A binder for this site on a glycosyltransferase family 2 protein from Roseburia faces a mixed chemical problem. Helix, loop and strand bring hydrophobic side chains close to charged ones, and any polar group stripped of water needs a new partner.

Target: MSEKVSVIVSVHNVAPFVAKCIESIGNQEYQNLEIILIDDGSTDNSGEICDVFAKKDNRIRVIHKRNAGVSAARNTGIEACTRDDICFVDGDDYVIPDYVRKLFLLQ

Starting nanobody: EVQLVESGGGLVQAGGSLGLSCSASGLVSSILLTGWYRQAPGKQREFVARIVRSGRTVYADTVKGRFTISRDNAKNTVYLQMNSLKPEDTAVYYCSSIADSGRTYWGQGTLVTVSS

In silico complex, binder last:
């Protein structure tokens, strides 16, 4: 029985980085993911980039909201998530292919 | 910073009920969710239930319908009501909270033993 993991990504004005971030999460070795992208009122193309990825991968959901900072963005993700385990990734960062497996399944 | 203290563990017979409490102190306004995990001897820690700020709840399938998580904001306390207890519910139960910094806090655990 596979464990289900929610990955919450906070996104605000990170257009140069966000595609790599989303790809690194989508390409995880552990595939049973709910991916929630919180577009925290971006004024660059970050939000549109998130929407493009959501069309390609049905595990991805985008929530667009007014800018209120990373704490509020994380709370929005937590309120939306449905899975047993939760982790956060910042939209200007990326993760290695076994990140989720190491974080939850090696414990 | 947040501190969590569990209470209410003990010995109970199969089919019985037990209520656990998790009291939070410190920067409690930073808490985004609080949940319960359990760990039986020789097993991995497993998710039991959580409650988020809005009051939405999530339960593990193994406890759904038997356990209820609730919160009293005036007391900064989260409760886990455990009904129809089975010997396989025997474990150390841990309270855990996630703060708006992304940091996770854990209590020290409280032992629940369900005898047949």
């Amino acid at each position: 029985m596979s464990e289900k993991v929610s990955v919450i990504v906070s996104v605000h004005n990170v257009a140069p980085f966000v595609a790599k971030c989303i790809e690194s999460i989508g390409n995880q070795e552990y595939q049973n993911l709910e991916i929630i992208l919180i577009d925290d009122g971006s004024t660059d193309n970050s939000g549109e980039i998130c929407d493009v990825f959501a069309k390609k991968d049905n595990r991805i959901r985008v929530i667009h909201k007014r800018n209120a900072g990373v704490s509020a963005a994380r709370n929005t993700g937590i309120e939306a998530c449905t899975r047993d385990d939760i982790c956060f990734v910042d939209g200007d960062d990326y993760v290695i292919p076994d990140y989720v497996r190491k974080l939850f399944l090696l414990q | 910073e947040v501190q969590l203290v569990e209470s209410g563990g003990g010995l109970v017979q199969a089919g019985g009920s037990l209520g656990l409490s998790c009291s939070a102190s410190g920067l409690v306004s930073s808490i985004l969710l609080t949940g319960w995990y359990r760990q039986a001897p020789g097993k991995q820690r497993e998710f039991v239930a959580r409650i988020v700020r809005s009051g939405r709840t999530v339960y593990a399938d193994t406890v759904k319908g038997r356990f209820t998580i609730s919160r009293d904001n005036a007391k900064n306390t989260v409760y886990l009501q455990m009904n129809s207890l089975k010997p396989e519910d025997t474990a150390v139960y841990y309270c855990s909270s996630i703060a708006d910094s992304g940091r996770t806090y854990w209590g020290q655990g409280t032992l629940v033993t369900v005898s047949s």

All structures and binding outcomes here are computed estimates, and none has been measured. Numbering is sequential along each chain, without an antibody scheme. Each round mutates the template, the best design so far, beginning with a nanobody that has no reliably predicted pose.

## Round 1: CDR2 and CDR3

With R56N/S101P, affinity for the target will probably decrease. The binder loses a positive charge in CDR2 and gains a rigid proline in CDR3. Neither design docks convincingly, so contacts cannot explain the difference.

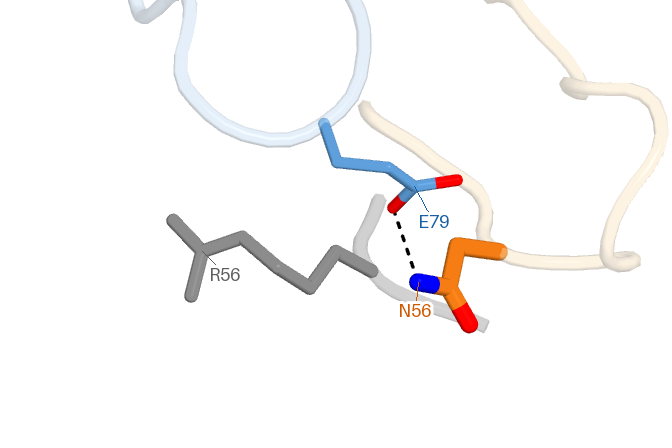
R56N near target Glu79, with the old side chain gray, the new one orange and the target blue. Dashes in these pictures mark polar contacts in a single prediction; the description keeps to bonds found in a majority of the models.

## Round 2: Positions 56 and 98

For the R56K/I98M variant, binding probably improves greatly. A well-defined pose appears: binder Lys56 hydrogen-bonds to the backbone of target Glu79, and Met98 lies against target Ile86 and Phe88. Flexible methionine may fit this hydrophobic strand better than branched isoleucine, but the credit belongs to the pair. This becomes the template.

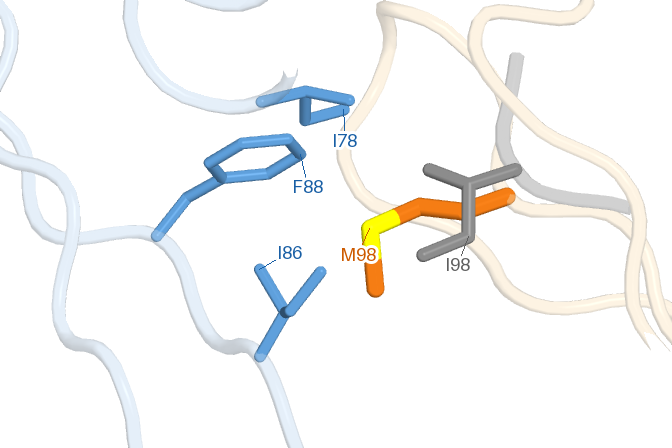
I98M with target Ile78, Ile86 and Phe88.

## Round 3: Positions 52 and 101

The V52A/S101L variant is predicted to associate far less readily than the template. Binder Val52 had rested on target Ile78 and Glu79, while the backbone of Ser101 bonded to target Arg74. Now no dependable pose remains. Alanine may cover too little of the helix, though leucine could also be responsible.

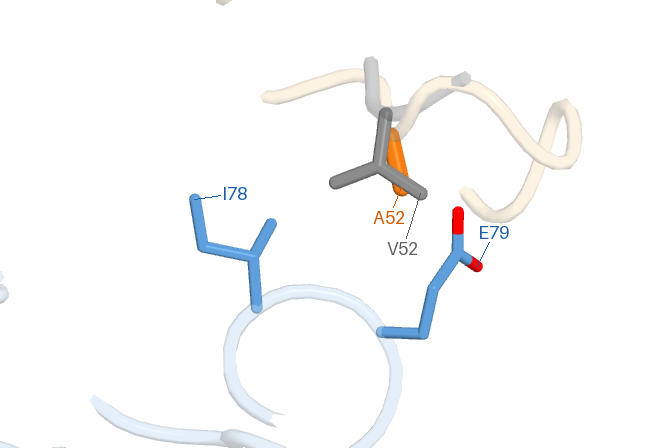
V52A, laid onto the template's pose, with target Ile78 and Glu79.

## Round 4: CDR1 and CDR3

With L33W/G102Y, affinity will probably fall sharply. In the template, Leu33 packs against target Ile78, and Gly102 grazes target Arg74 and Phe88. The variant cannot be placed reliably, perhaps because one or both aromatic rings lack room.

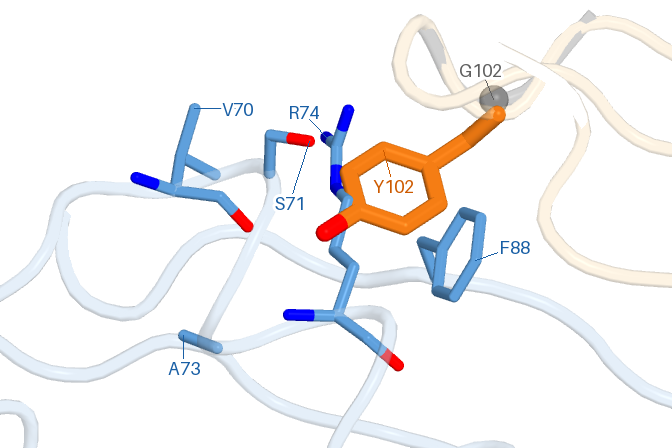
G102Y, laid onto the template's pose, with target residues including Arg74 and Phe88.

## Round 5: Neighbours in CDR3

For S101K/G102P, binding probably deteriorates severely. The pose becomes uncertain, and with it the backbone bond from binder position 101 to target Arg74. Lysine might repel that arginine, and proline might distort the loop; this round cannot separate them.

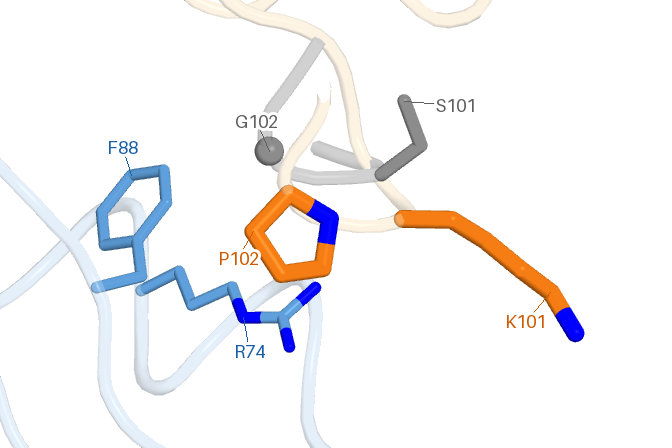
S101K/G102P with target Arg74 and Phe88.

## Round 6: Position 100

The D100S variant is expected to associate about as readily as the template. Binder Asp100 touches and hydrogen-bonds to target Ser71. Serine gives up both contacts but keeps the backbone bond to target Arg74, suggesting that the main chain matters more here. The template keeps Asp100.

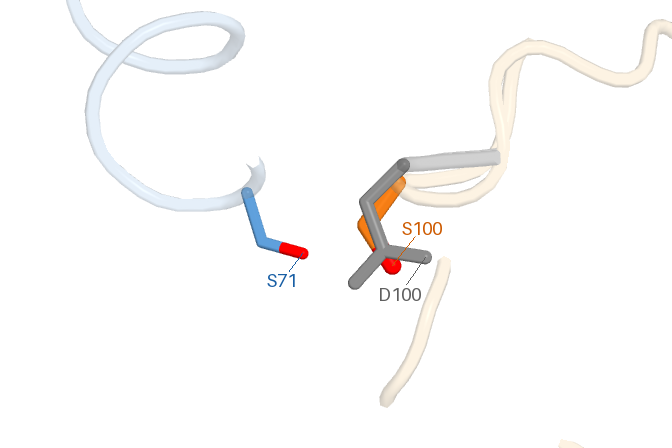
D100S with target Ser71.

## Round 7: CDR1 and CDR2

With L33F/R53S, affinity will probably drop steeply. Binder Leu33 had packed on target Ile78, whereas Arg53 only brushed target Asn75 and Glu79. No clear pose survives. A ring at 33 is again a suspect, but so is removing a positive charge near the glutamate.

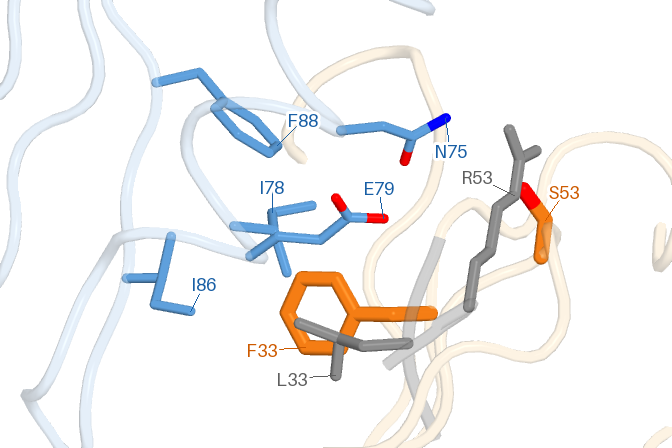
L33F/R53S with target Asn75, Ile78, Glu79, Ile86 and Phe88.

## Round 8: Within CDR2

For V52M/S54R, binding probably weakens greatly, and the model finds no convincing pose. In the template, Ser54 bonds to target Glu79 through both backbone and hydroxyl, while Val52 packs alongside. Longer side chains may disrupt this close fit, even though arginine complements the glutamate's charge.

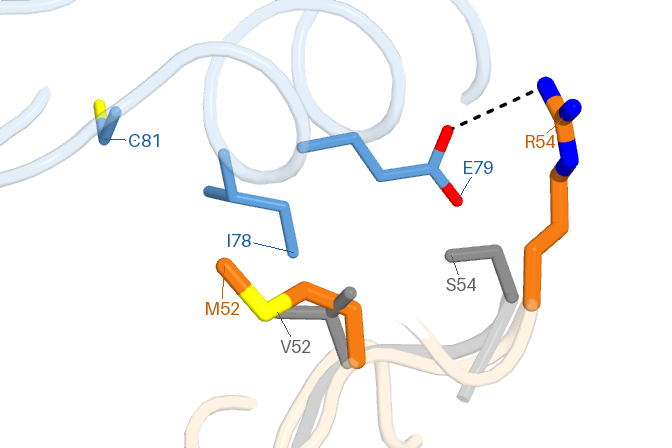
V52M/S54R with target Ile78, Glu79 and Cys81.

## Round 9: Position 34

The T34I variant is predicted to associate more readily than the template. Neither threonine nor isoleucine makes steady contact with the target, but the backbone of binder Arg53 gains a hydrogen bond to target Glu79. The effect is presumably indirect, perhaps through packing beneath the loops. Ile34 joins the template.

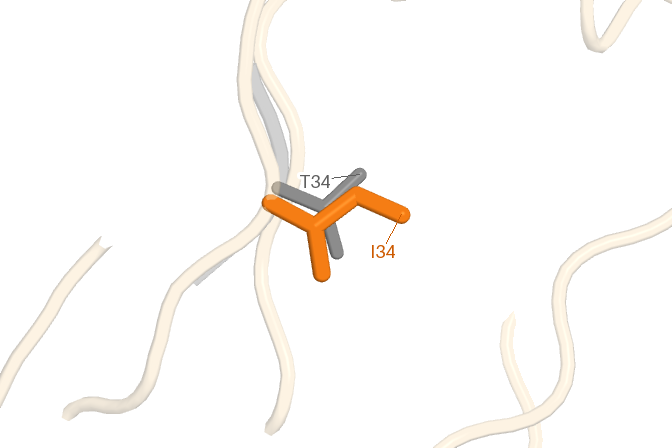
T34I, with no target residue close enough to be drawn.

## Round 10: Positions 58 and 101

With V58K/S101E, affinity will probably increase. Binder Val58 scarcely reached target Cys81 and Thr82. Lysine lies along target Thr82, Arg83 and Asp84, hydrogen-bonding to the Thr82 backbone and forming a salt bridge with Asp84. Binder Glu101 retains the backbone bond to target Arg74. The new contacts point to lysine, although neither mutation is tested alone. Both are carried forward.

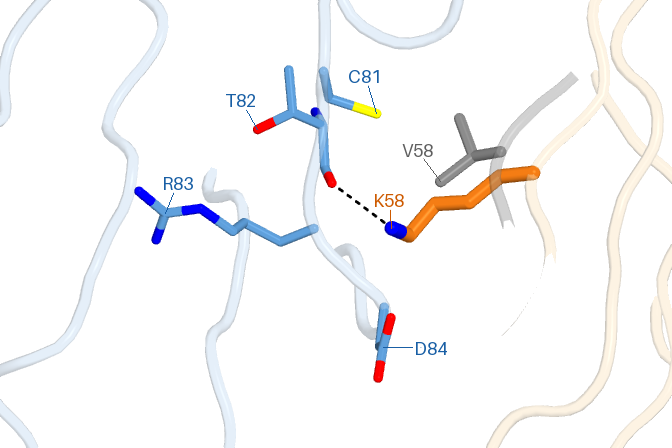
V58K with target Cys81, Thr82, Arg83 and Asp84.

## Round 11: Position 32

For L32N, binding probably deteriorates markedly. Binder Leu32 nestles among target Arg74, Asn75, Ile78 and Phe88, whereas polar asparagine keeps only Ile78. Binder Val52 also loses its contact with target Glu79, and Lys58 its bond to target Thr82. Leucine's hydrophobic packing thus appears to steady the wider interface.

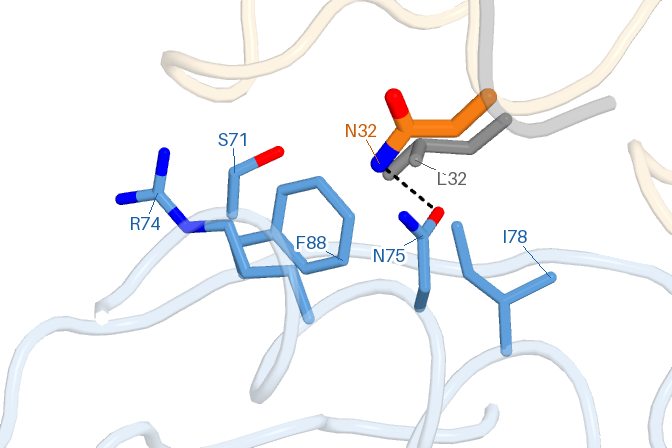
L32N with target Ser71, Arg74, Asn75, Ile78 and Phe88.

## Round 12: Positions 53 and 98

The R53K/M98F variant is expected to associate far less readily than the template, and has no reliable pose. Binder Arg53 makes only glancing contact in this template, and lysine preserves its charge. Suspicion therefore falls on Phe98, whose rigid ring may not fit against target Ile86 and Phe88 as methionine does, but this remains an inference.

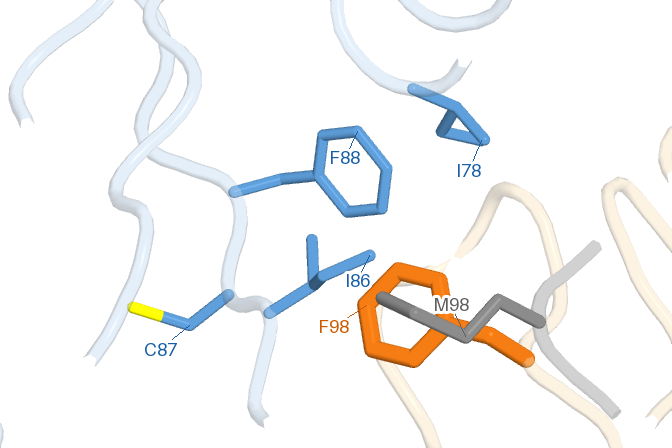
M98F with target Ile78, Ile86, Cys87 and Phe88.

## Round 13: Position 100

With D100E, affinity will probably stay about the same. The binder's glutamate still touches target Ser71 and keeps the backbone bond to target Arg74, but loses the hydrogen bond to Ser71. As in round 6, that bond seems dispensable. The template is unchanged.

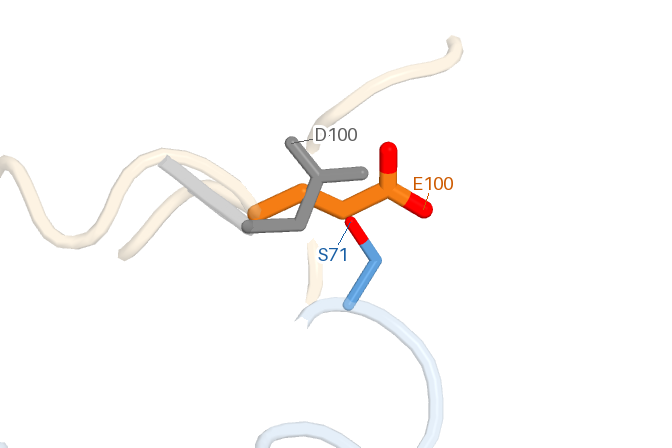
D100E with target Ser71.

## Round 14: Position 102

For G102P, binding probably weakens severely. Proline packs against target Arg74 and Phe88, which glycine only skimmed. However, binder Glu101 loses its backbone bond to Arg74, and Leu32 its contact with target Asn75. Proline likely forces the loop out of shape, which could also account for round 5.

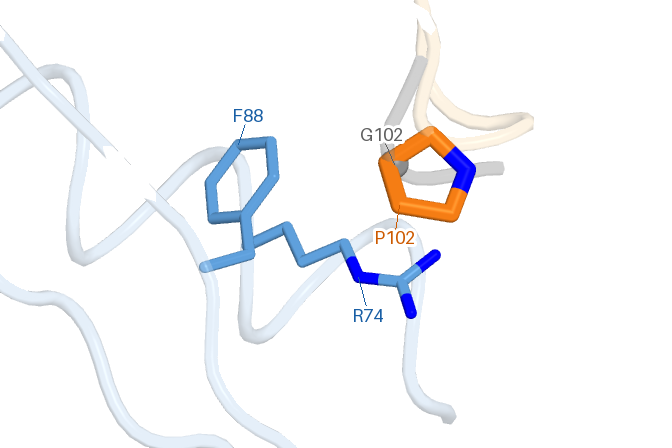
G102P with target Arg74 and Phe88.

## Round 15: Positions 52 and 100

The V52W/D100T variant is predicted to associate much less readily than the template. Without a dependable pose, neither binder position retains its contacts with the target helix. Since position 100 tolerates serine and glutamate, the likelier cause is tryptophan crowding target Ile78 and Glu79, though threonine is untested alone.

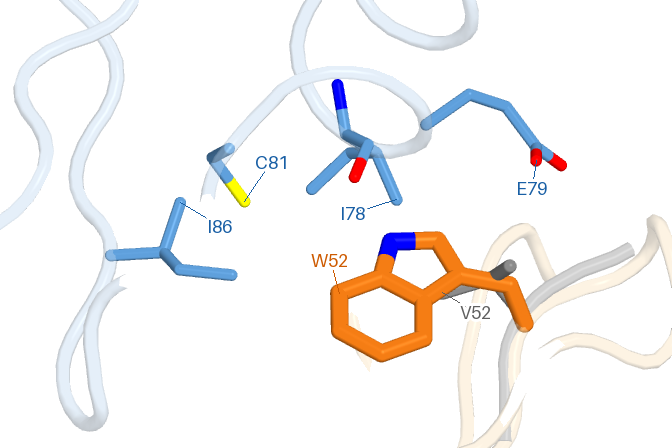
V52W, laid onto the template's pose, with target Ile78, Glu79, Cys81 and Ile86.

## Round 16: Positions 32 and 50

With L32Y/R50W, affinity will probably plummet, and the pose again becomes uncertain. Binder Arg50 had hydrogen-bonded to the backbones of target Arg83 and Asp84 while packing on Ile86. Tryptophan cannot reproduce that set of bonds, and tyrosine may overfill the space Leu32 occupies. Either could explain the loss.

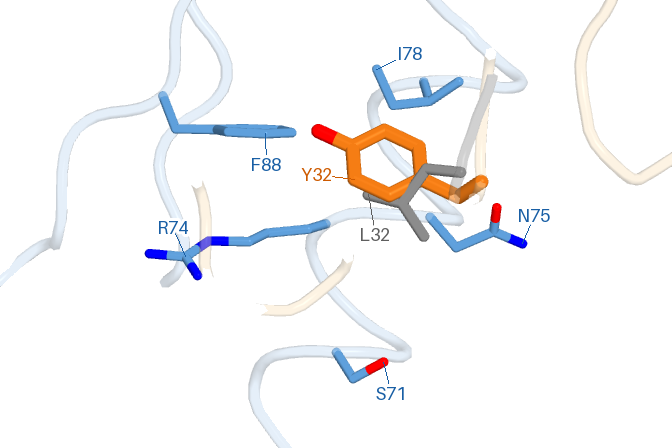
L32Y, laid onto the template's pose, with target Ser71, Arg74, Asn75, Ile78 and Phe88.

## What the target asks of a binder

The best design comes from round 10. It carries T34I/R56K/V58K/I98M/S101E and is predicted to bind far better than the start, through a confidently modelled interface.

Final nanobody: EVQLVESGGGLVQAGGSLGLSCSASGLVSSILLIGWYRQAPGKQREFVARIVRSGKTKYADTVKGRFTISRDNAKNTVYLQMNSLKPEDTAVYYCSSMADEGRTYWGQGTLVTVSS

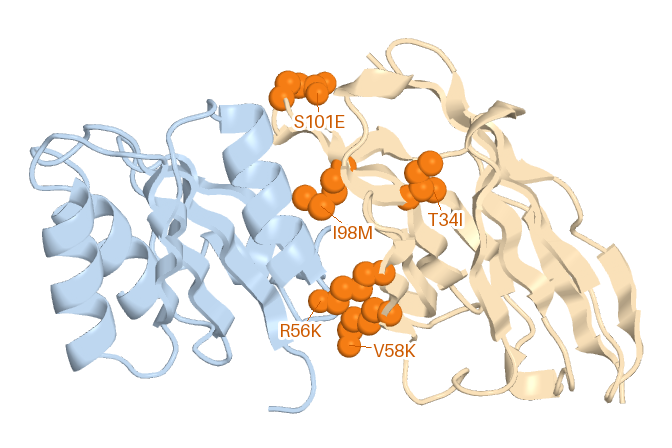
The final complex, with the target pale blue, the binder pale orange and side chains that differ from the start as orange spheres.

The predictions favor medium-sized, nonaromatic hydrophobic side chains over target Ile78, Ile86 and Phe88, supplied by binder Leu32, Leu33, Val52 and Met98. Away from the contact surface, they prefer isoleucine to threonine at 34.

Along target residues 79 to 84, they favor hydrogen-bond donors: small Ser54 at Glu79, and positive Arg50, Lys56 and Lys58 reaching the backbone, with Lys58 also pairing with Asp84. The binder's framework residues Tyr37, Arg45 and Phe47 add contacts with target Asp84, Asp85 and Gln107, but are never varied.

In CDR3, the models favor preserving the backbone bonds from positions 100 and 101 to target Arg74, with glycine at 102 and some freedom of side chain at 100. They argue against asparagine at 32 and proline at 102. Every variant that adds an aromatic ring also fares far worse, although each carries a second mutation.